# Fitting a nanobody to the helices and loops of a YcfA-like protein

A surface that mixes hydrophobic and charged groups poses two chemical problems at once. A binder has to shield the nonpolar side chains from water, and it has to supply partners for any polar groups it buries along the way. The site considered here, on a bacterial YcfA-like protein, was of this kind: its helices carried aromatic and aliphatic residues, and its loops were rich in polar and charged ones.

Target sequence: MSKWGKLITRICNLSKDLRFDELRKVLESCGYEMNAPRSGSSHYTFRKQGCAPITIPKHEPIKKVYVEMVRQIVESEAENDEDAE

Starting nanobody (VHH) sequence: QVQLVESGGALVQPGGSLRLSCAASGFNVIIHRMRWYRQAPGKEREWVAGITGLKGSTKYEDSVKGRFTISRDDARNTVYLQMNSLKPEDTAVYYCAKTENGYPGSPRYYWGQGTQVTVSS

A model of the two together, with the target as the first chain:
């Protein structure tokens, strides 16, 4: 089982041990770009054209609500309808 | 930066087999729908096979169903097309494609350079 396969499984199962950088890697793999927070903030915004921005605080342990947000993005990317069938 | 590199195309006799590879970088093949297309000379590029992210559900164009198998190796970040019982009409340049959500109007496609498959006696 690949390192990425294990990471995706942990996200889909809403594991409580996920780190901010693990969620960042998955979001970037889905085409999101991370923007630096305002001075004094720990909240990072991830943006992708055509999608609503996502804001995640860099506070570990990562709260379940943020893992759920990332899971929804991964599931949407995985199950897109084919356009050229 | 998304990059797809196809390999494994060759000259084979009818009835032969080939396995094509698509090495991906800049993204993870487990997350995104991956597809194989092919283009014969003078023809439009046509869809051959697809595999979904996560569950890895597969679909095939009718003329290749039962002969071709799409798969992936997450550890190598690589997608495969196993082609059996090859026929002259399978002669084409084969392309790997990744699609991505989030663009208005249509998904964004990323393509490799292609690999030539020639089926001839």
């Amino acid at each position: 089982m690949s390192k990425w396969g294990k990471l995706i499984t942990r996200i889909c199962n809403l594991s409580k041990d996920l780190r901010f950088d693990e969620l960042r890697k998955v979001l970037e793999s889905c085409g999101y770009e991370m923007n630096a927070p305002r001075s004094g903030s720990s909240h990072y915004t991830f943006r992708k054209q055509g999608c609503a921005p996502i804001t995640i605080p860099k506070h570990e342990p990562i709260k379940k609500v943020y893992v759920e947000m990332v899971r929804q993005i991964v599931e949407s990317e995985a199950e897109n309808d084919e356009d050229a069938e | 930066q998304v990059q797809l590199v196809e390999s494994g195309g060759a000259l084979v006799q009818p009835g032969g087999s080939l396995r094509l590879s698509c090495a991906a970088s800049g993204f993870n093949v487990i997350i995104h729908r991956m597809r194989w297309y092919r283009q014969a000379p003078g023809k439009e590029r046509e869809w051959v096979a697809g595999i979904t992210g996560l569950k890895g559900s597969t679909k095939y164009e009718d003329s290749v169903k039962g002969r071709f198998t799409i798969s992936r190796d997450d550890a190598r970040n690589t997608v495969y097309l196993q082609m059996n019982s090859l026929k002259p009409e399978d002669t084409a340049v084969y392309y790997c494609a990744k699609t991505e959500n989030g663009y208005p109007g249509s998904p964004r496609y990323y393509w490799g350079q292609g690999t030539q498959v020639t089926v001839s006696s």

All structures and binding effects were computed, and none was measured. Residues are numbered sequentially along each chain, without an antibody numbering scheme. Each design made one substitution in the nanobody and was compared with the parent sequence, meaning the best design up to that point.

## CDR3 and the target's lysine loop

In the starting design, E100 of CDR3 lay against the target's K48 and formed a salt bridge with it. The substitution E100V appeared to impair predicted binding. No reliable bound structure emerged, so the valine's contacts were unknown. Valine is shorter than glutamate and uncharged, which made the loss of a partner for the lysine a likely cause.

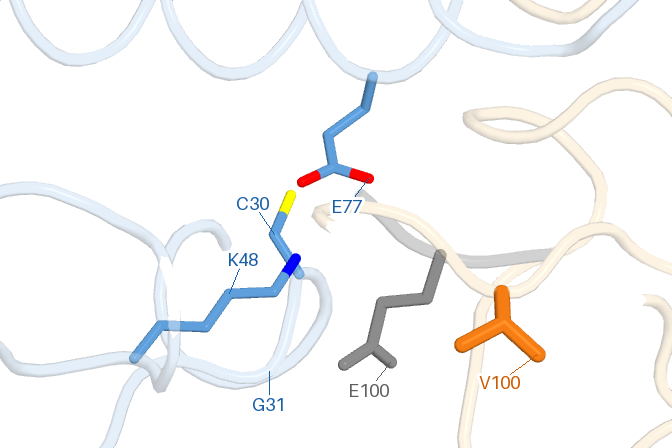
E100V is shown with the old side chain in gray, the new one in orange, and target residues C30, G31, K48 and E77 in blue. In every panel, a dashed line is a polar contact in that particular model; only those that persist from model to model count as bonds in the text.

Consider G102L, at a glycine that only grazed the target loop from K48 to C51. Relative to the parent sequence, predicted affinity was lowered. The complex could not be modelled with confidence. There may have been too little room for leucine, or CDR3 may have needed a backbone shape that glycine adopts more easily.

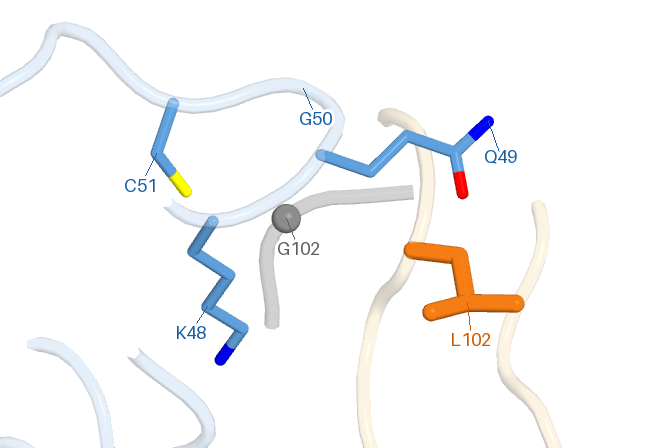
G102L is shown beside target residues K48, Q49, G50 and C51.

## CDR1 and the target's tryptophan

The substitution N28Y replaced an asparagine that rested on the target's W4 and hydrogen-bonded through its backbone to the target's S29. With it included, the binder was predicted to outbind the parent sequence. Tyrosine kept both interactions and also packed against target residues K25 and S29. Nearby in the binder, I30 reached the target's W4 and H32 bonded to its S29, while I31 lost contact with its C30. The broad ring probably covered this surface better than a small amide could. N28Y was carried forward.

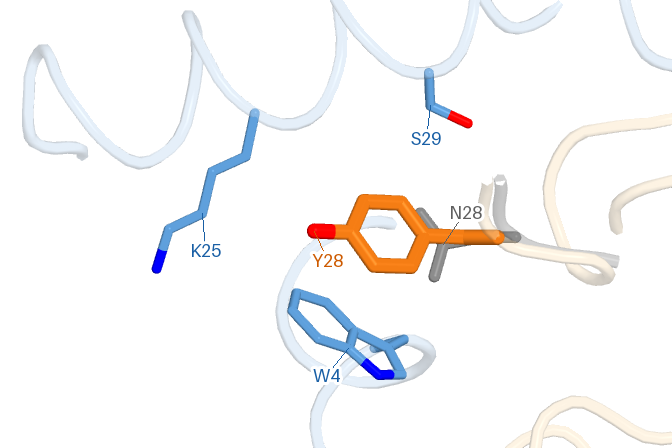
N28Y is shown with target residues W4, K25 and S29.

## Along CDR3 and across to CDR2

Y109 of CDR3 had no lasting contact with the target. Removing its hydroxyl group by Y109F appeared to have essentially no effect on predicted binding. Phenylalanine made no steady contact either, and the binder's I31 came away from the target's E77 at no evident cost. The hydroxyl seemed dispensable, and the parent sequence stayed as it was.

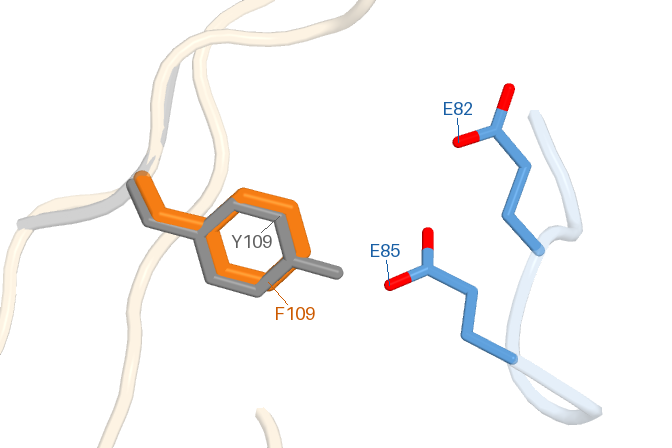
Y109F is shown with target residues E82 and E85.

Consider Y109N, which exchanged the same noncontacting tyrosine for a small amide. Predicted affinity fell far below that of the parent sequence, and no dependable complex was obtained. Direct contacts did not explain this. Since phenylalanine was tolerated, the ring may have supported the shape of CDR3 from within the nanobody.

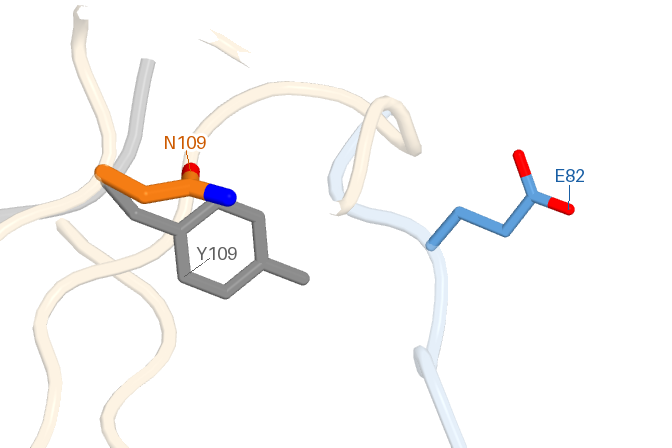
Y109N is shown with target residue E82.

The binder's T99 made only glancing contact with the target's E77. With T99N in place, the design was expected to underperform the parent sequence. Asparagine formed a hydrogen bond to the target's N80, but the backbone of the binder's N101 lost its bond to the target's E77. The new bond may have come at the price of a less well seated loop.

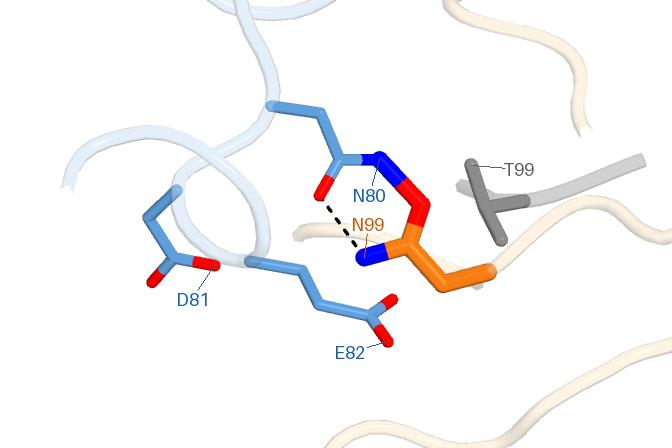
T99N is shown with target residues N80, D81 and E82.

In the parent sequence at this stage, E100 leaned on the target's C30 and K48. E100L appeared to impair predicted binding severely, leaving no trustworthy model of the complex. Both valine and leucine had now fared badly here, which suggested that a hydrocarbon side chain could not stand in for a carboxylate near the lysine.

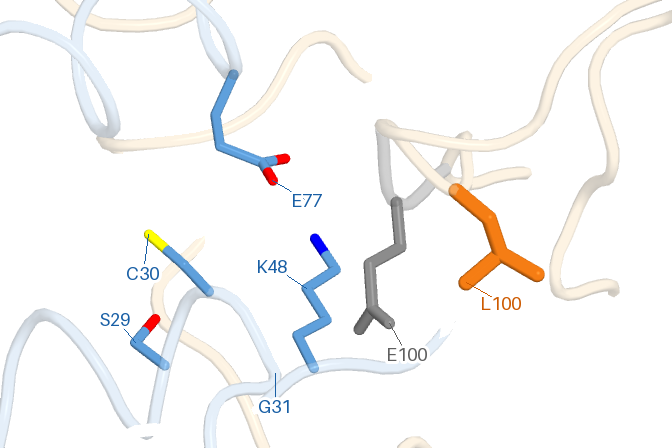
E100L is shown with target residues S29, C30, G31, K48 and E77.

Consider G53L in CDR2, where glycine shared a backbone-to-backbone hydrogen bond with the target's A78. Computed affinity was greatly lowered relative to the parent sequence, and the binder could not be placed reliably. Such a bond brings two main chains close together, and leucine probably obstructed that approach or strained the turn.

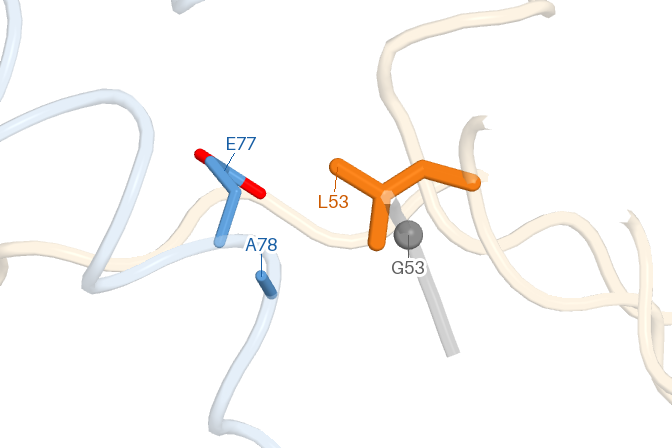
G53L is shown with target residues E77 and A78.

Back in CDR3, Y103 lay against the target's K48. A binder carrying Y103R was predicted to track the parent sequence closely. Arginine merely brushed the target's G50, so the ring's contact with the lysine seemed to bring little net benefit. The substitution was not kept.

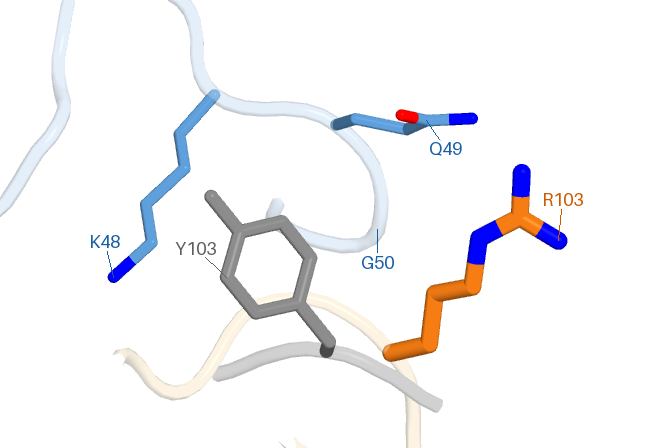
Y103R is shown with target residues K48, Q49 and G50.

## The helical face and its polar rim

I31 of CDR1 touched the target's I8 and E77, and its backbone bonded to that of the target's A78. I31P appeared to improve predicted binding. Proline traded those contacts for one with the target's V74, and its neighbours rearranged. The binder gained hydrogen bonds from the I30 backbone to target W4 and from T52 to the backbone of target A78, while its L54 reached target T9. It lost the packing of Y28 on target S29 and of I30 on target W4, along with the bond from H32 to target S29. Proline restricts the backbone and may have held CDR1 in a shape that fitted better overall. I31P joined N28Y in the parent sequence.

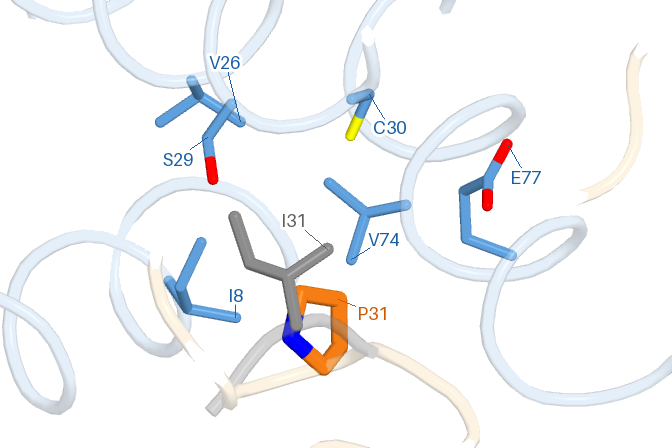
I31P is shown with target residues I8, V26, S29, C30, V74 and E77.

Consider N101R, at an asparagine that bonded through its backbone to the target's K48 and through its side chain to the backbone of the target's S76. Predicted affinity was neither clearly raised nor lowered. Arginine lay along the target's S76 and made a salt bridge with its E79, which plausibly offset the lost hydrogen bonds. The parent sequence retained asparagine.

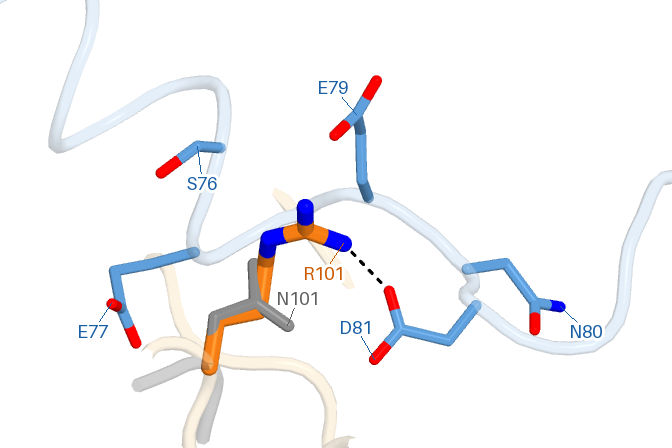
N101R is shown with target residues S76, E77, E79, N80 and D81.

The binder's Y28 still rested on the target's W4, with its backbone bonded to the target's S29. With Y28L included, the design was predicted to fall far short of the parent sequence. No convincing bound arrangement was found. Hydrophobicity alone seemed insufficient, perhaps because branched leucine matches a tryptophan less well than a flat ring does.

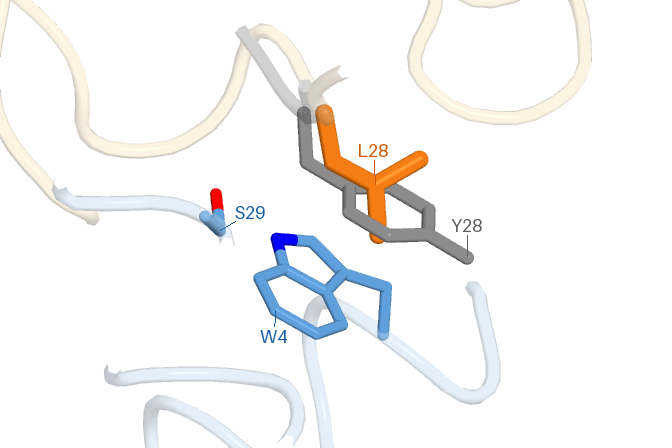
Y28L is shown with target residues W4 and S29.

R108 of CDR3 had no persistent contact with the target. Reversing its charge by R108E appeared to impair predicted binding. Glutamate also lacked a steady partner, although the binder's E100 gained a salt bridge to target K48 and its Y103 met target G50. These contacts did not account for the decline. Longer-range repulsion from the target's acidic tail was one possibility.

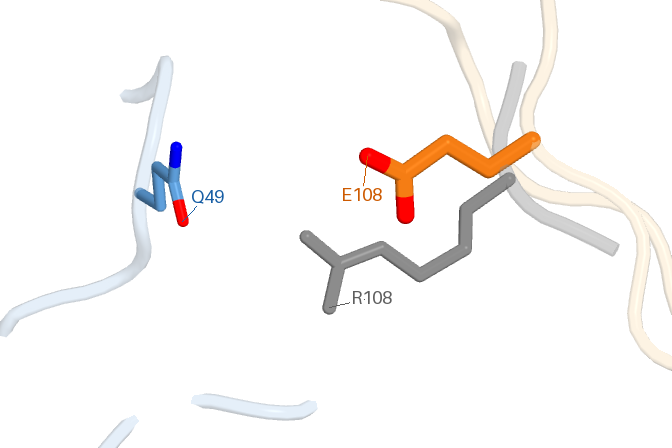
R108E is shown with target residue Q49.

Consider L54H in CDR2, where leucine covered the target's I8, T9 and C12. Relative to the parent sequence, modelled affinity was lowered. Histidine retained the target's I8 and C12 but not T9, and the binder's Y28 lost its backbone bond to target S29. This largely nonpolar patch probably suited an aliphatic side chain better than a polar ring.

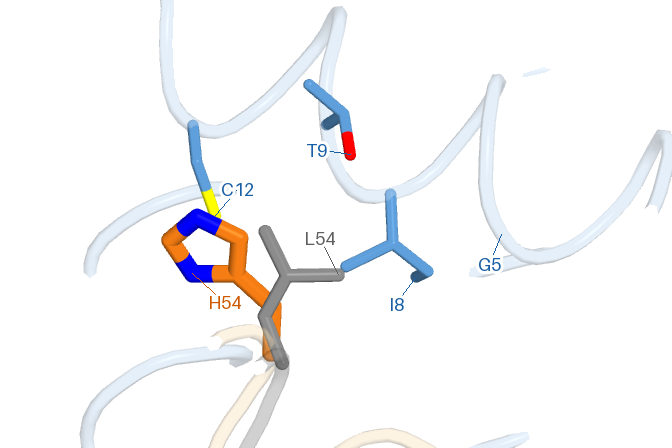
L54H is shown with target residues G5, I8, T9 and C12.

The binder's I30 touched the target's I8 and made a backbone hydrogen bond to the target's W4. With I30L, the design was expected to bind about as well as the parent sequence. Leucine preserved the bond and shifted its packing to the tryptophan, apparently exchanging one hydrophobic contact for a comparable one. Isoleucine was retained.

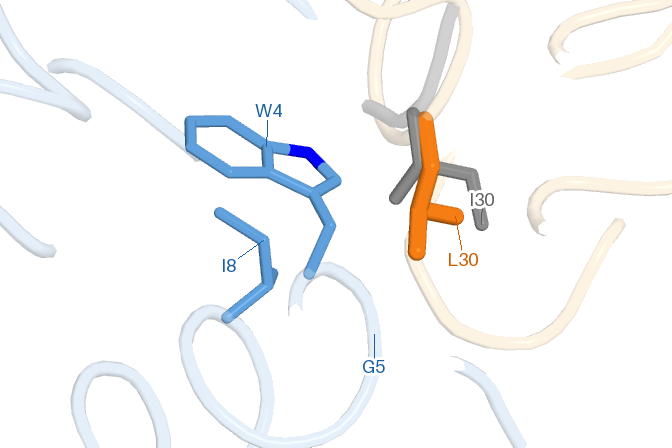
I30L is shown with target residues W4, G5 and I8.

The binder's P31 sat against the target's V74. P31H appeared to weaken predicted binding greatly, and the model gave no reliable complex to inspect. Histidine lacks proline's backbone restraint and is more polar than either proline or isoleucine, so it may have both loosened CDR1 and fitted poorly against the helices.

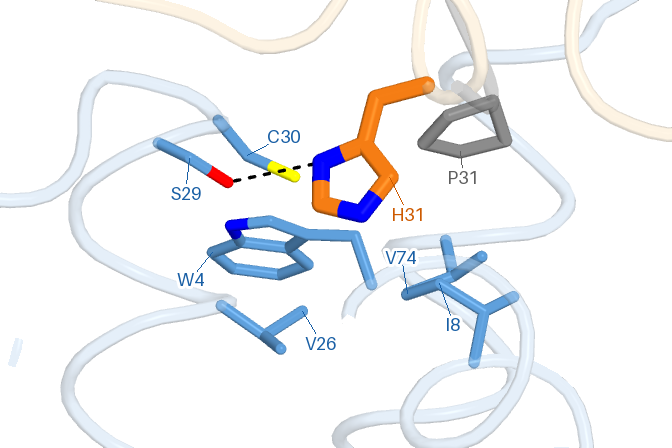
P31H is shown with target residues W4, I8, V26, S29, C30 and V74.

## The CDR3 and CDR1 flanks of the site

Consider Y103G, at a tyrosine that by now only skimmed the target's Q49. Relative to the parent sequence, predicted affinity was raised. Glycine itself made only faint contact with the target's G50 and C51. However, the binder's N101 now bonded to the side chain of target S76 in place of its backbone, and regained its own backbone bond to target E77. The binder's R108 also bonded to the backbone of target Q49. Tyrosine and arginine, both large, had earlier performed alike, so removing bulk or freeing the backbone probably let CDR3 settle more favorably. Y103G was carried forward.

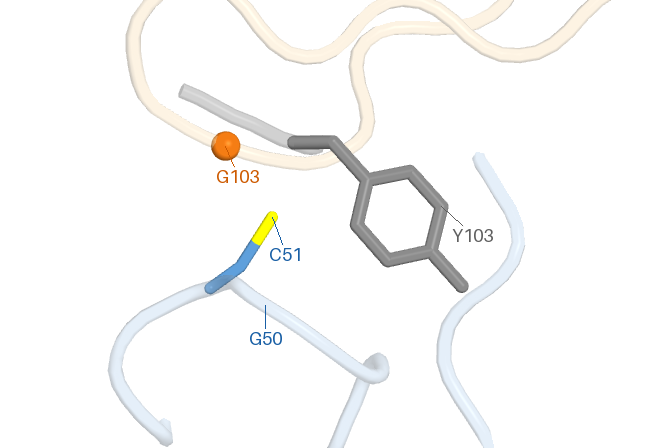
Y103G is shown with target residues G50 and C51, with the old binder laid onto the new pose.

Y28L was then made in this parent sequence, where tyrosine again touched the target's W4 and bonded through its backbone to the target's S29. With leucine present, the binder was predicted to underperform the parent sequence by a wide margin. Leucine kept both interactions. Elsewhere, the binder's I30 lost contact with target I8, while its E100 gained a salt bridge to target K48 and its N101 a bond to the backbone of target S76. The contacts alone did not explain so large a drop, but two poor results for leucine suggested that the quality of aromatic packing mattered.

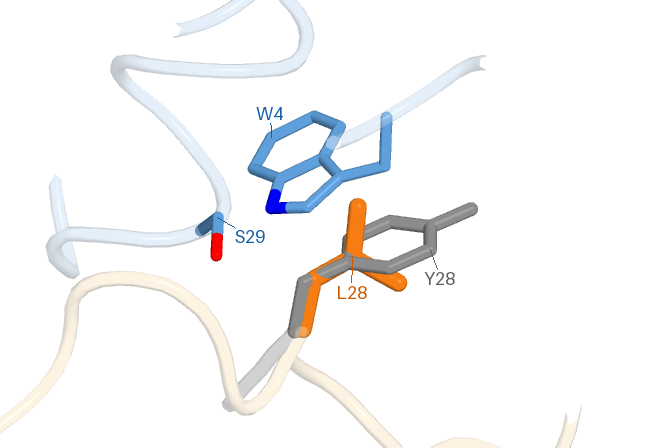
Y28L is shown in the design carrying Y103G, with target residues W4 and S29.

## The whole interface

The best design combined N28Y, I31P and Y103G. It was predicted to bind far better than the starting design, and its interface was modelled with confidence.

Final sequence: QVQLVESGGALVQPGGSLRLSCAASGFYVIPHRMRWYRQAPGKEREWVAGITGLKGSTKYEDSVKGRFTISRDDARNTVYLQMNSLKPEDTAVYYCAKTENGGPGSPRYYWGQGTQVTVSS

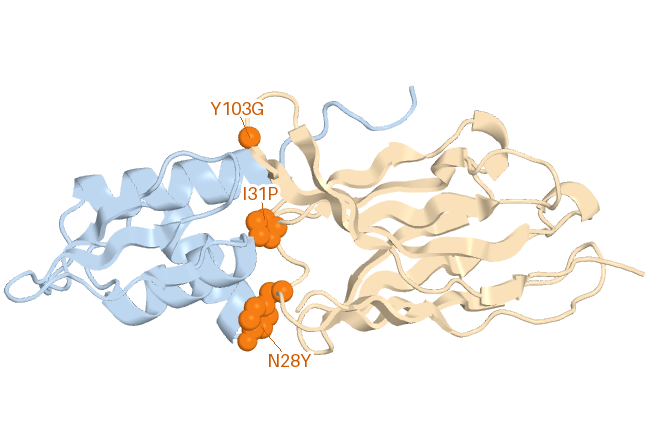
The final complex is shown with the target in pale blue, the binder in pale orange, and the side chains that differ from the start as orange spheres.

On the target's helices, the predictions favored closely fitted nonpolar groups: an aromatic ring at binder position 28 against target W4, proline at 31 against target V74, and leucine at 54 over target I8 and T9. Either isoleucine or leucine served at binder position 30.

Toward the target's loops, they favored polar partners, with glutamate at binder position 100 beside target K48 and asparagine or arginine at 101 near target S76. Threonine was preferred to asparagine at binder position 99, and arginine to glutamate at 108. The binder's H32, R33, W47, T52 and D74 also contacted the target in the final model, including a salt bridge from R33 to target D81, but these positions were never varied.

The predictions also favored residues that probably shaped the binder's own loops, namely glycine at 53, 102 and 103 and an aromatic ring at 109. They argued against leucine at 28, 53 or 102, aliphatic replacements at 100, histidine at 31 or 54, a negative charge at 108, and a small amide at 109.